# Reading a nanobody interface on bacterial cytidine deaminase, mutation by mutation

The target is a bacterial cytidine deaminase, an enzyme that converts cytidine to uridine. The binder is a nanobody, numbered sequentially along the chain shown. Every structure, contact and binding outcome below is computed from predicted models; nothing has been measured.

Target sequence: MLINDKVLLQMANDARKNAYCPYSKFPVGAALLCSDGAVFTGVNVENAVNGLSICAERTAIFKAISEGHHDFVKLAVSCASDACRPCGACRQVIFEHAPEIEILMGNPDGSFVRTTIRDLLPEAFERPG

Starting nanobody sequence: QVQLQESGGGLEQPGGSLRLSCATSGVYSRDYVGGWYRQAPGKQRELVATFVGEEDAVYADFVEGRFTISRDNAKNTVYLQMNGLRPEDTAVYYCHAVMPGKRSSVLRAYWGQGTQVTVSS

Backbone model:
């Protein structure tokens, strides 16, 4: 009994207006749905030192974890590109915390491409056991 | 705890109208979601219409312009005006909100108890 996919994507899209992206000029929004119905939004927060920039997906995930939520079922990502894709670093962070998560990659017209983190990051790094 | 109270359901004829209301103990705002889902017997609960943020409303395709969502922020109430009712609109209609809990800053989904809408065939 969870939020509709189009609604979750629209929450990601609405969040974009709060992005801090003076260097790329490319706002990205994310909306992270937890199994208990909690939702955490995120936006990219850039830094002049590129390695210190934080993507929307990581912002949402880190916010959720810091509030004690760990069971993530769906992540929507919105930006101006077709099938808005997480970057490689964000894919690794998503995999670490939610290896079974479904991802909605938004299109500018409000539709989306549905995938999973396992499809986006096959053979993901895991610590040897 | 946030509480949602629906009203306005009932029995109607095809082509008729109903207006559903949902009052909440929380405050609807630009950062919250508030609207309506429905569940017919044996079916999954599906979106009907909801606000997302400030003034954006999302409607399911099956609404086809027949339903209109609105809100009164002074009364913390969301409305669903249902026109052109069809037998397939028969379902339990649930108020839904995403907002902070009374003692938390975490956004959570809240659901009403549901109100039955029946459209005769």
């Amino acid at each position: 009994m969870l939020i509709n996919d189009k609604v979750l994507l629209q929450m990601a899209n609405d969040a974009r207006k709060n992005a801090y992206c003076p260097y790329s000029k490319f706002p990205v929004g994310a909306a992270l749905l937890c199994s208990d119905g909690a939702v955490f939004t995120g936006v990219n927060v850039e830094n002049a030192v590129n390695g210190l920039s934080i993507c929307a997906e990581r912002t949402a995930i880190f916010k959720a974890i810091s509030e004690g939520h760990h069971d993530f079922v769906k992540l929507a990502v919105s930006c101006a590109s077709d099938a808005c894709r997480p970057c490689g670093a964000c894919r690794q962070v998503i995999f670490e915390h939610a290896p079974e998560i479904e991802i909605l990659m938004g299109n500018p017209d409000g539709s989306f491409v549905r995938t999973t983190i396992r499809d986006l990051l096959p053979e993901a790094f895991e610590r040897p056991g | 705890q946030v509480q949602l109270q629906e009203s306005g359901g009932g029995l109607e004829q095809p082509g008729g109208s109903l207006r559903l209301s949902c009052a909440t103990s929380g405050v609807y705002s630009r950062d919250y979601v508030g609207g309506w889902y429905r569940q017919a017997p044996g079916k999954q609960r599906e979106l009907v219409a909801t606000f997302v943020g400030e003034e954006d409303a999302v409607y399911a395709d099956f609404v086809e312009g027949r339903f209109t969502i609105s809100r009164d922020n002074a009364k913390n109430t969301v409305y669903l005006q249902m026109n052109g009712l069809r037998p397939e609109d028969t379902a339990v209609y649930y108020c839904h909100a995403v907002m902070p809990g009374k003692r938390s800053s975490v956004l959570r989904a809240y659901w009403g108890q549901g109100t039955q809408v029946t459209v005769s065939s």

In its modelled pose, the starting design covers the target's N-terminal segment, the helix that follows, and a nearby strand. From CDR1, Val33 lies against the target's Met11. In CDR2, Thr50 meets Val7, Val52 meets Gln10 and Met11, Val58 meets Gln10, and Asp56 hydrogen-bonds to Gln10. CDR3 runs beside the strand: Val106 touches Phe40, Glu67 and His69, Leu107 pairs backbone to backbone with Val39, and Arg108 forms a salt bridge with Asp36. Framework residues help too, with Tyr37 and Leu47 at Asn4, Arg45 and Trp111 at Met1, and Asp61 in a salt bridge with Lys6.

Each mutant below is compared with the parent sequence, meaning the best design so far.

## V52S

What happens when Val52, in CDR2, becomes serine?

V52S is predicted to impair binding, so the parent sequence stays. Val52 rests on the target's Gln10 and Met11, whereas Ser52 has no reliably modelled position. A likely reason is that serine, smaller and more polar, is a poorer partner for Met11.

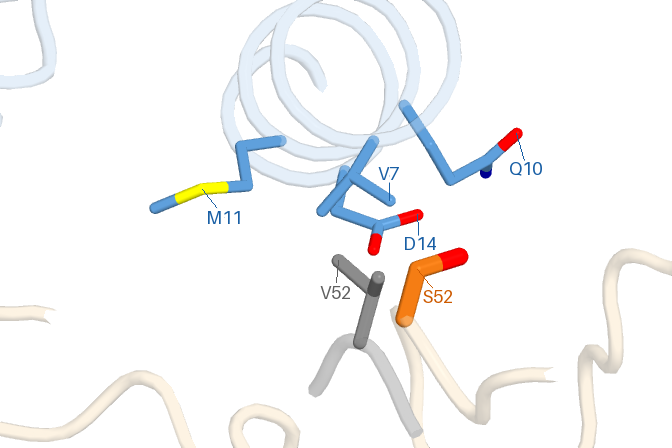
Close-up of V52S with the target's Val7, Gln10, Met11 and Asp14; the old side chain is gray, the new one orange and the target's residues blue. Here and below, any dashes link polar atoms that lie close in one sampled model; the discussion ignores those that don't recur across predictions.

## R30P/E54I

Suppose Arg30 in CDR1 becomes proline while Glu54 in CDR2 becomes isoleucine. Does the pair help?

The predicted effect is negative, and neither mutation is kept. Neither original side chain holds a steady contact with the target, and neither replacement is placed with confidence. The contacts therefore don't explain the result, and the two mutations can't be judged separately.

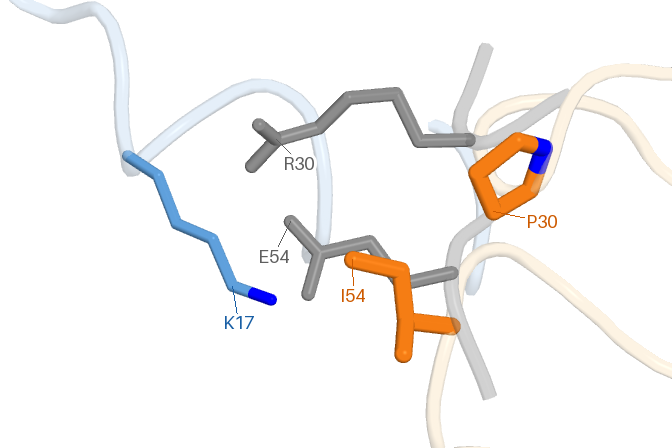
Close-up of R30P/E54I with the target's Lys17.

## G53K/V106I

Gly53 in CDR2 gains a long, positively charged side chain as lysine, and Val106 in CDR3 grows slightly into isoleucine. What does this mutant gain?

The double mutation is predicted to be neutral, and the parent sequence is retained. Lys53 does form a salt bridge with the target's Asp14, which Gly53 only grazes. Ile106 keeps Phe40 and Glu67 but loses His69. Elsewhere, Thr50 loses Val7, Val58 loses Gln10, and Asp61 loses its salt bridge with Lys6. Perhaps these losses offset the new charge pair.

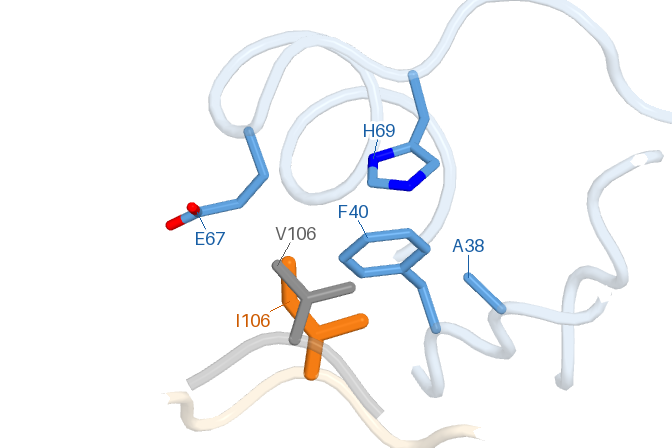
Close-up of V106I with the target's Ala38, Phe40, Glu67 and His69.

## V106R

Can the same CDR3 position, Val106, carry arginine instead?

V106R is predicted to be deleterious, and the parent sequence stands. Val106 sits against the target's Phe40, Glu67 and His69, but Arg106 can't be placed reliably. Glu67 might seem an attractive partner for a positive charge, yet no such pairing is modelled with confidence. Arginine's size and charge probably suit the surface around Phe40 less well than a compact, nonpolar side chain.

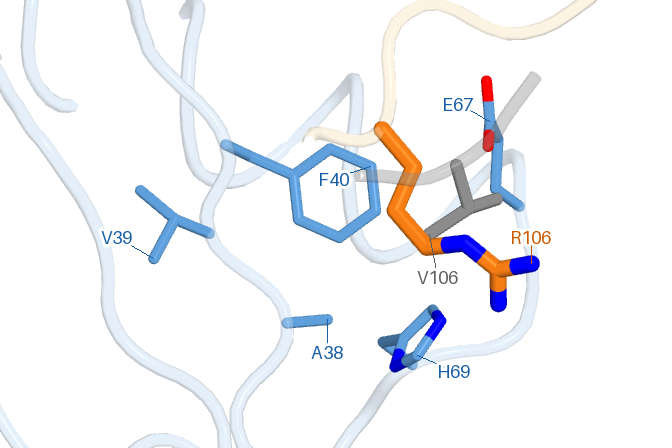
Close-up of V106R with the target's Ala38, Val39, Phe40, Glu67 and His69.

## D56Q/V98L

What if Asp56 in CDR2 loses its charge as glutamine, while Val98 in CDR3 is enlarged to leucine?

This mutant is predicted to improve binding, and both mutations enter the parent sequence. Asp56 hydrogen-bonds to the target's Gln10 but lies near the like-charged Asp14; Gln56 touches Gln10 only lightly. Val98 just brushes Ile3, while Leu98 rests on both Ile3 and Met11. The gain comes even though Arg108 loses its salt bridge with Asp36. Less charge repulsion and more nonpolar contact could both contribute, but the pair doesn't show which matters more.

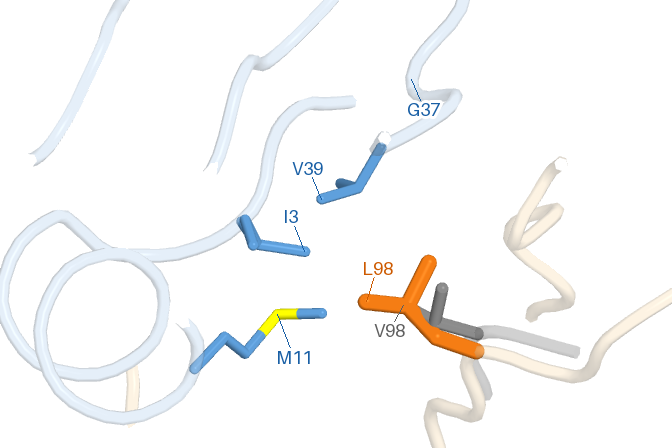
Close-up of V98L with the target's Ile3, Met11, Gly37 and Val39.

## T50V/S105D

Thr50 in CDR2 becomes valine, similar in size but without the hydroxyl, and Ser105 in CDR3 becomes aspartate. How does the combination fare?

The predicted effect is strongly negative, so the parent sequence is unchanged. Thr50 contacts the target's Val7, and Ser105 lies lightly against Phe40, Lys63 and Glu67. Neither Val50 nor Asp105 has a dependable modelled position. Asp105 may suffer from bringing a negative charge near Glu67, though the mutant can't separate its effect from that of Val50.

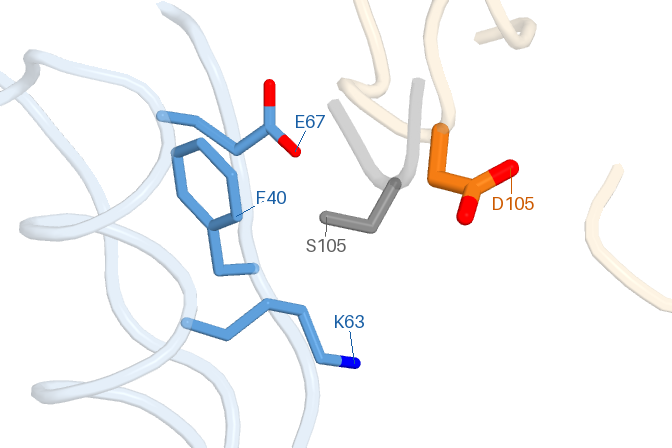
Close-up of S105D with the target's Phe40, Lys63 and Glu67.

## T50R/V58N

Would a longer, charged residue at position 50 work alongside a polar one at position 58, both in CDR2?

No: this mutant is predicted to impair binding severely, and it is set aside. In the parent sequence, Thr50 sits on the target's Val7, and Val58 covers Lys6, Val7 and Gln10. Neither Arg50 nor Asn58 is modelled in a trustworthy position. Both mutations place more polar side chains near Val7, a plausible reason for the loss, but their separate shares are unknown.

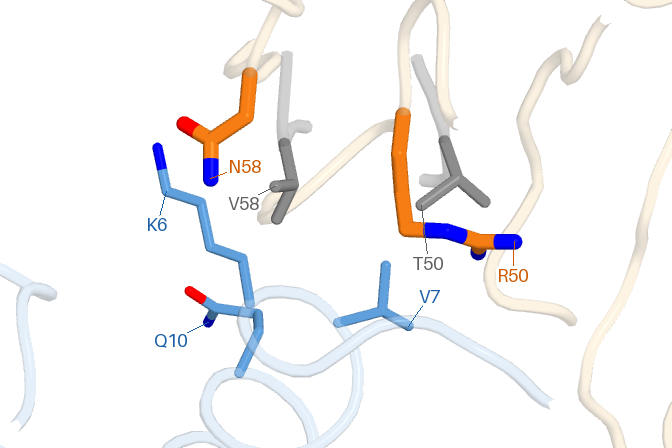
Close-up of T50R/V58N with the target's Lys6, Val7 and Gln10.

## A109P

Ala109 lies near the end of CDR3. What does proline do there, as the only mutation?

A109P is predicted to be highly beneficial and joins the parent sequence. Ala109 hardly reaches the target's Gly37, while Pro109 rests firmly against it. In the same model, the binder's Tyr37 gains contact with Ile3, and the backbone of Ser105 hydrogen-bonds to Glu67. Proline's larger nonpolar surface may explain the new contact at Gly37.

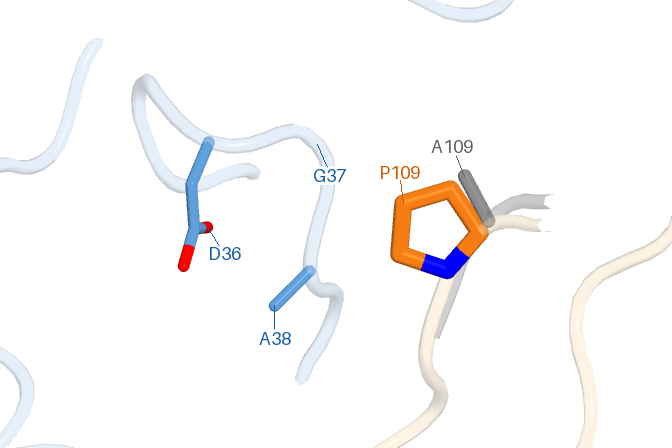
Close-up of A109P with the target's Asp36, Gly37 and Ala38.

## L98I/S105R/V106W

Three CDR3 positions change together: Leu98 to isoleucine, Ser105 to arginine and Val106 to tryptophan. Does the bulkier loop bind better?

The predicted effect is strongly negative, and the parent sequence holds. Ile98 keeps the target's Ile3 and Met11 but loses Val39. Ser105 hydrogen-bonds to Glu67 through both backbone and side chain, whereas Arg105 has no steady contact. Trp106 actually adds Glu67 and His69 to Val106's contact with Phe40. Ser104 also loses its hydrogen bond to Glu67. The lost hydrogen bonds may outweigh the extra aromatic contact, but no single mutation can be blamed.

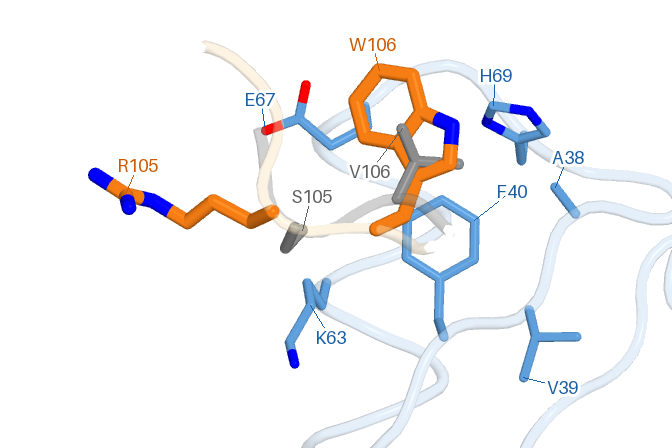
Close-up of S105R and V106W with the target's Ala38, Val39, Phe40, Lys63, Glu67 and His69.

## Y59E/M99I/R108L

Now Tyr59 in CDR2 becomes glutamate, Met99 in CDR3 becomes isoleucine, and Arg108 in CDR3 becomes leucine. What follows?

The triple mutant is predicted to be beneficial, and all three mutations are adopted. The direct contacts say little about why. Tyr59 only grazes the target's Lys6, and Glu59 has no steady contact; residue 99 has none before or after. Arg108 skims His69, while Leu108 skims Ala38. The one clear gain is elsewhere, where His96 settles on Ile3. The contacts don't explain the improvement well, and its source among the three remains open.

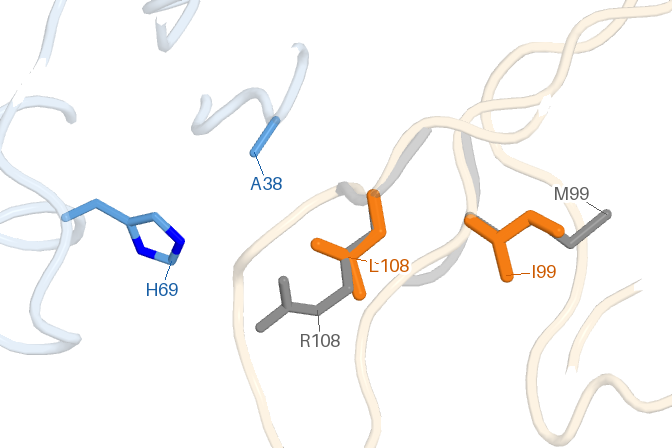
Close-up of M99I and R108L with the target's Ala38 and His69.

## S104R/L107Y

Could a positive charge at Ser104 and an aromatic ring at Leu107, both in CDR3, strengthen the loop?

This mutant is predicted to be deleterious, and the parent sequence remains in place. Ser104 hydrogen-bonds to the target's Glu67; Arg104 instead makes slight contact with Thr41. Tyr107 keeps the backbone pairing with Val39, but its side chain moves from Val39 to Met11. The binder's Val33 then loses Met11, Tyr37 gives up its hydrogen bond to the backbone of Asn4 while gaining Met1, and Leu47 loses Val7. Val52 gains Lys6 and Val7. The large tyrosine may be crowding Val33 away from Met11, though Arg104 could also contribute.

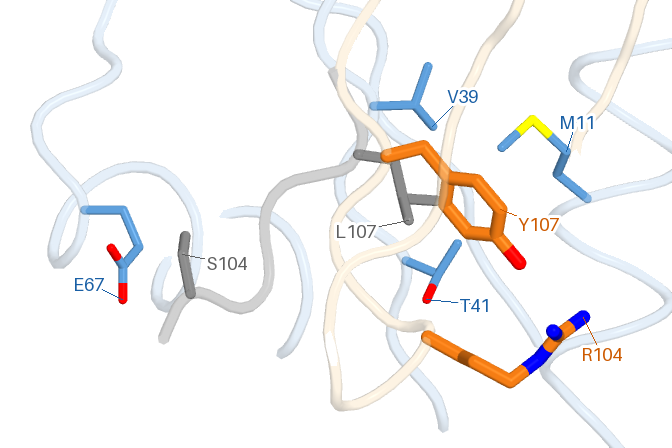
Close-up of S104R/L107Y with the target's Met11, Val39, Thr41 and Glu67.

## G53A/P109G

Gly53 in CDR2 gains a methyl group as alanine, while Pro109 in CDR3 is reduced to glycine. Is the swap tolerated?

It is predicted to impair binding by a wide margin, so neither mutation is taken up. Pro109 rests on the target's Gly37 and Ala38, but Gly109 has no confidently modelled position; nor does Ala53, where Gly53 had only grazed Asp14. Losing proline's nonpolar surface is a reasonable explanation, although Ala53 may also play a part.

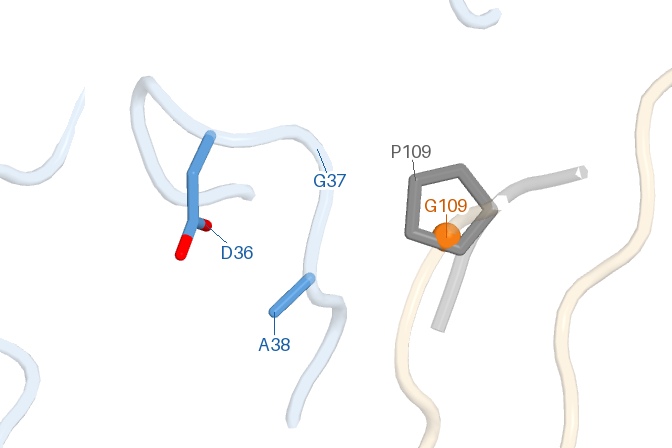
Close-up of P109G with the target's Asp36, Gly37 and Ala38.

## V33I/G53H

What if Val33 in CDR1 grows into isoleucine and Gly53 in CDR2 becomes histidine?

The mutant is predicted to be strongly deleterious, leaving the parent sequence as it was. Yet the mutated positions look almost unaltered: Ile33 still sits on the target's Met11, and His53 still grazes Asp14. The differences lie nearby, where Val52 trades Met11 for Val7 and His96 loses Ile3. Added bulk may disturb these neighbors, but the contacts account for so large a drop only in part.

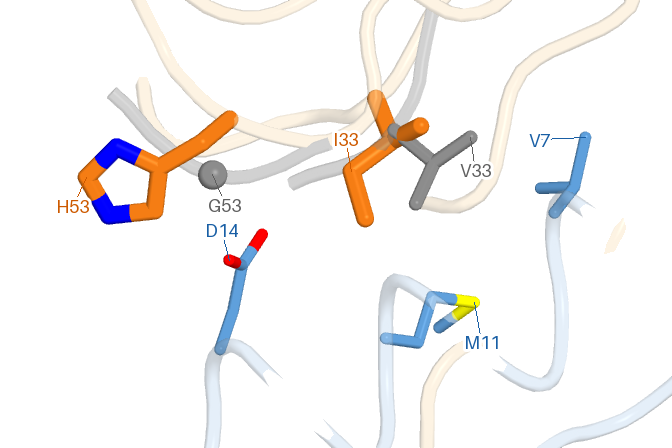
Close-up of V33I/G53H with the target's Val7, Met11 and Asp14.

## D31T/E59Y

Asp31 in CDR1 becomes threonine, and Glu59 in CDR2 returns to the tyrosine of the starting design. Does removing two negative charges matter?

The predicted effect is positive, and both mutations are carried forward. Neither position has a steady contact with the target before or after. Val58 even loses Lys6 and Val7. The contacts offer no explanation, and the two mutations can't be told apart.

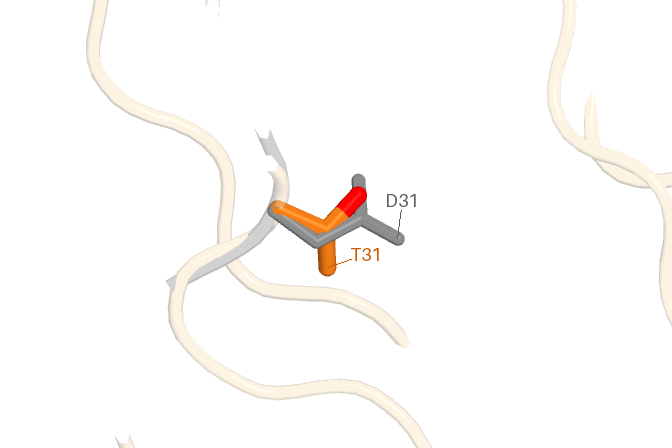
Close-up of D31T, with no target residue close enough to be drawn.

## S105A/L108A

How much do the side chains of Ser105 and Leu108, in CDR3, contribute when both are trimmed to alanine?

Together, these mutations are predicted to be neutral, so the parent sequence is kept. Ser105 hydrogen-bonds to the target's Glu67 through backbone and side chain. Ala105 retains the backbone bond and gains contact with Phe40 and Lys63. Leu108 merely skims Ala38, and Ala108 has no steady contact. The new nonpolar contact may compensate for the lost side-chain hydrogen bond.

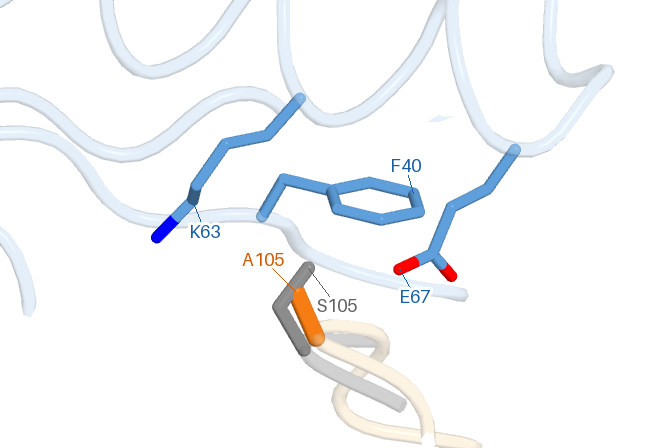
Close-up of S105A with the target's Phe40, Lys63 and Glu67.

## S104V/P109L

Can nonpolar side chains replace both Ser104 and Pro109 in CDR3?

The double mutation is predicted to be severely deleterious, and the parent sequence is retained. Ser104 hydrogen-bonds to the target's Glu67, but Val104 has no steady contact. Leu109 keeps Gly37 and loses the Ala38 contact that Pro109 makes. Tyr37 and His96 both lose Ile3, and Ser105 loses its backbone hydrogen bond to Glu67. New contacts with Lys6, from Val58 and the backbone of Tyr59, don't appear to compensate. Valine's inability to hydrogen-bond through its side chain may contribute, but position 109 changes too.

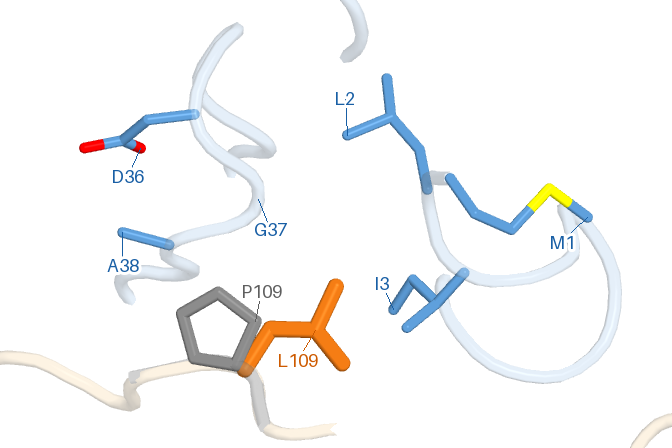
Close-up of P109L with the target's Met1, Leu2, Ile3, Asp36, Gly37 and Ala38.

## The best design overall

The best design is the D31T/E59Y mutant. Relative to the start, it carries D31T, D56Q, V98L, M99I, R108L and A109P, and it is predicted to bind far better.

Final nanobody sequence: QVQLQESGGGLEQPGGSLRLSCATSGVYSRTYVGGWYRQAPGKQRELVATFVGEEQAVYADFVEGRFTISRDNAKNTVYLQMNGLRPEDTAVYYCHALIPGKRSSVLLPYWGQGTQVTVSS

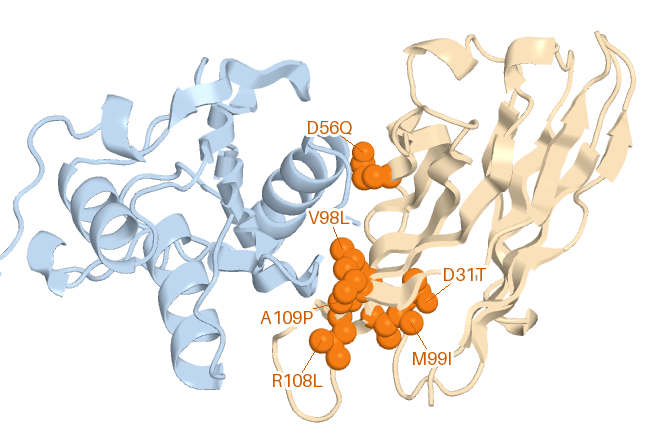
The whole final complex, with the target pale blue, the binder pale orange, and the side chains that differ from the start shown as orange spheres.

## What this target wants from a binder

The predictions favor nonpolar side chains of fitting size over the target's N-terminal segment and helix. Val52 is the clearest case, since serine alone is unfavorable there. Val33, on Met11, and Thr50 and Val58, near Val7, are also best left alone, although their replacements were only tried in combinations. Leu98 reaches Ile3, Met11 and Val39, and it arrived in a favorable pair. Glutamine at 56 avoids placing a negative charge near Asp14, but its own contribution is unproven.

Along the strand, proline at 109 has the strongest support: it brings a large predicted gain by itself, and both mutants that replace it fare much worse, albeit with a second mutation each. Position 106 favors a compact nonpolar residue against Phe40. Isoleucine appears in a neutral pair, arginine alone is unfavorable, and tryptophan appears only in a poor triple mutant. Leu107 supports Val39 through backbone and side chain.

Near Glu67, small residues look safest. Serine at 104 supplies a hydrogen bond, and position 105 seems to accept serine or alanine, while mutants with charged residues there do poorly. The predictions therefore advise against polar or charged replacements at nonpolar contacts, bulky additions to CDR3, and changes to Pro109. Positions 31, 59 and 99 lack steady contacts, so their roles remain unexplained.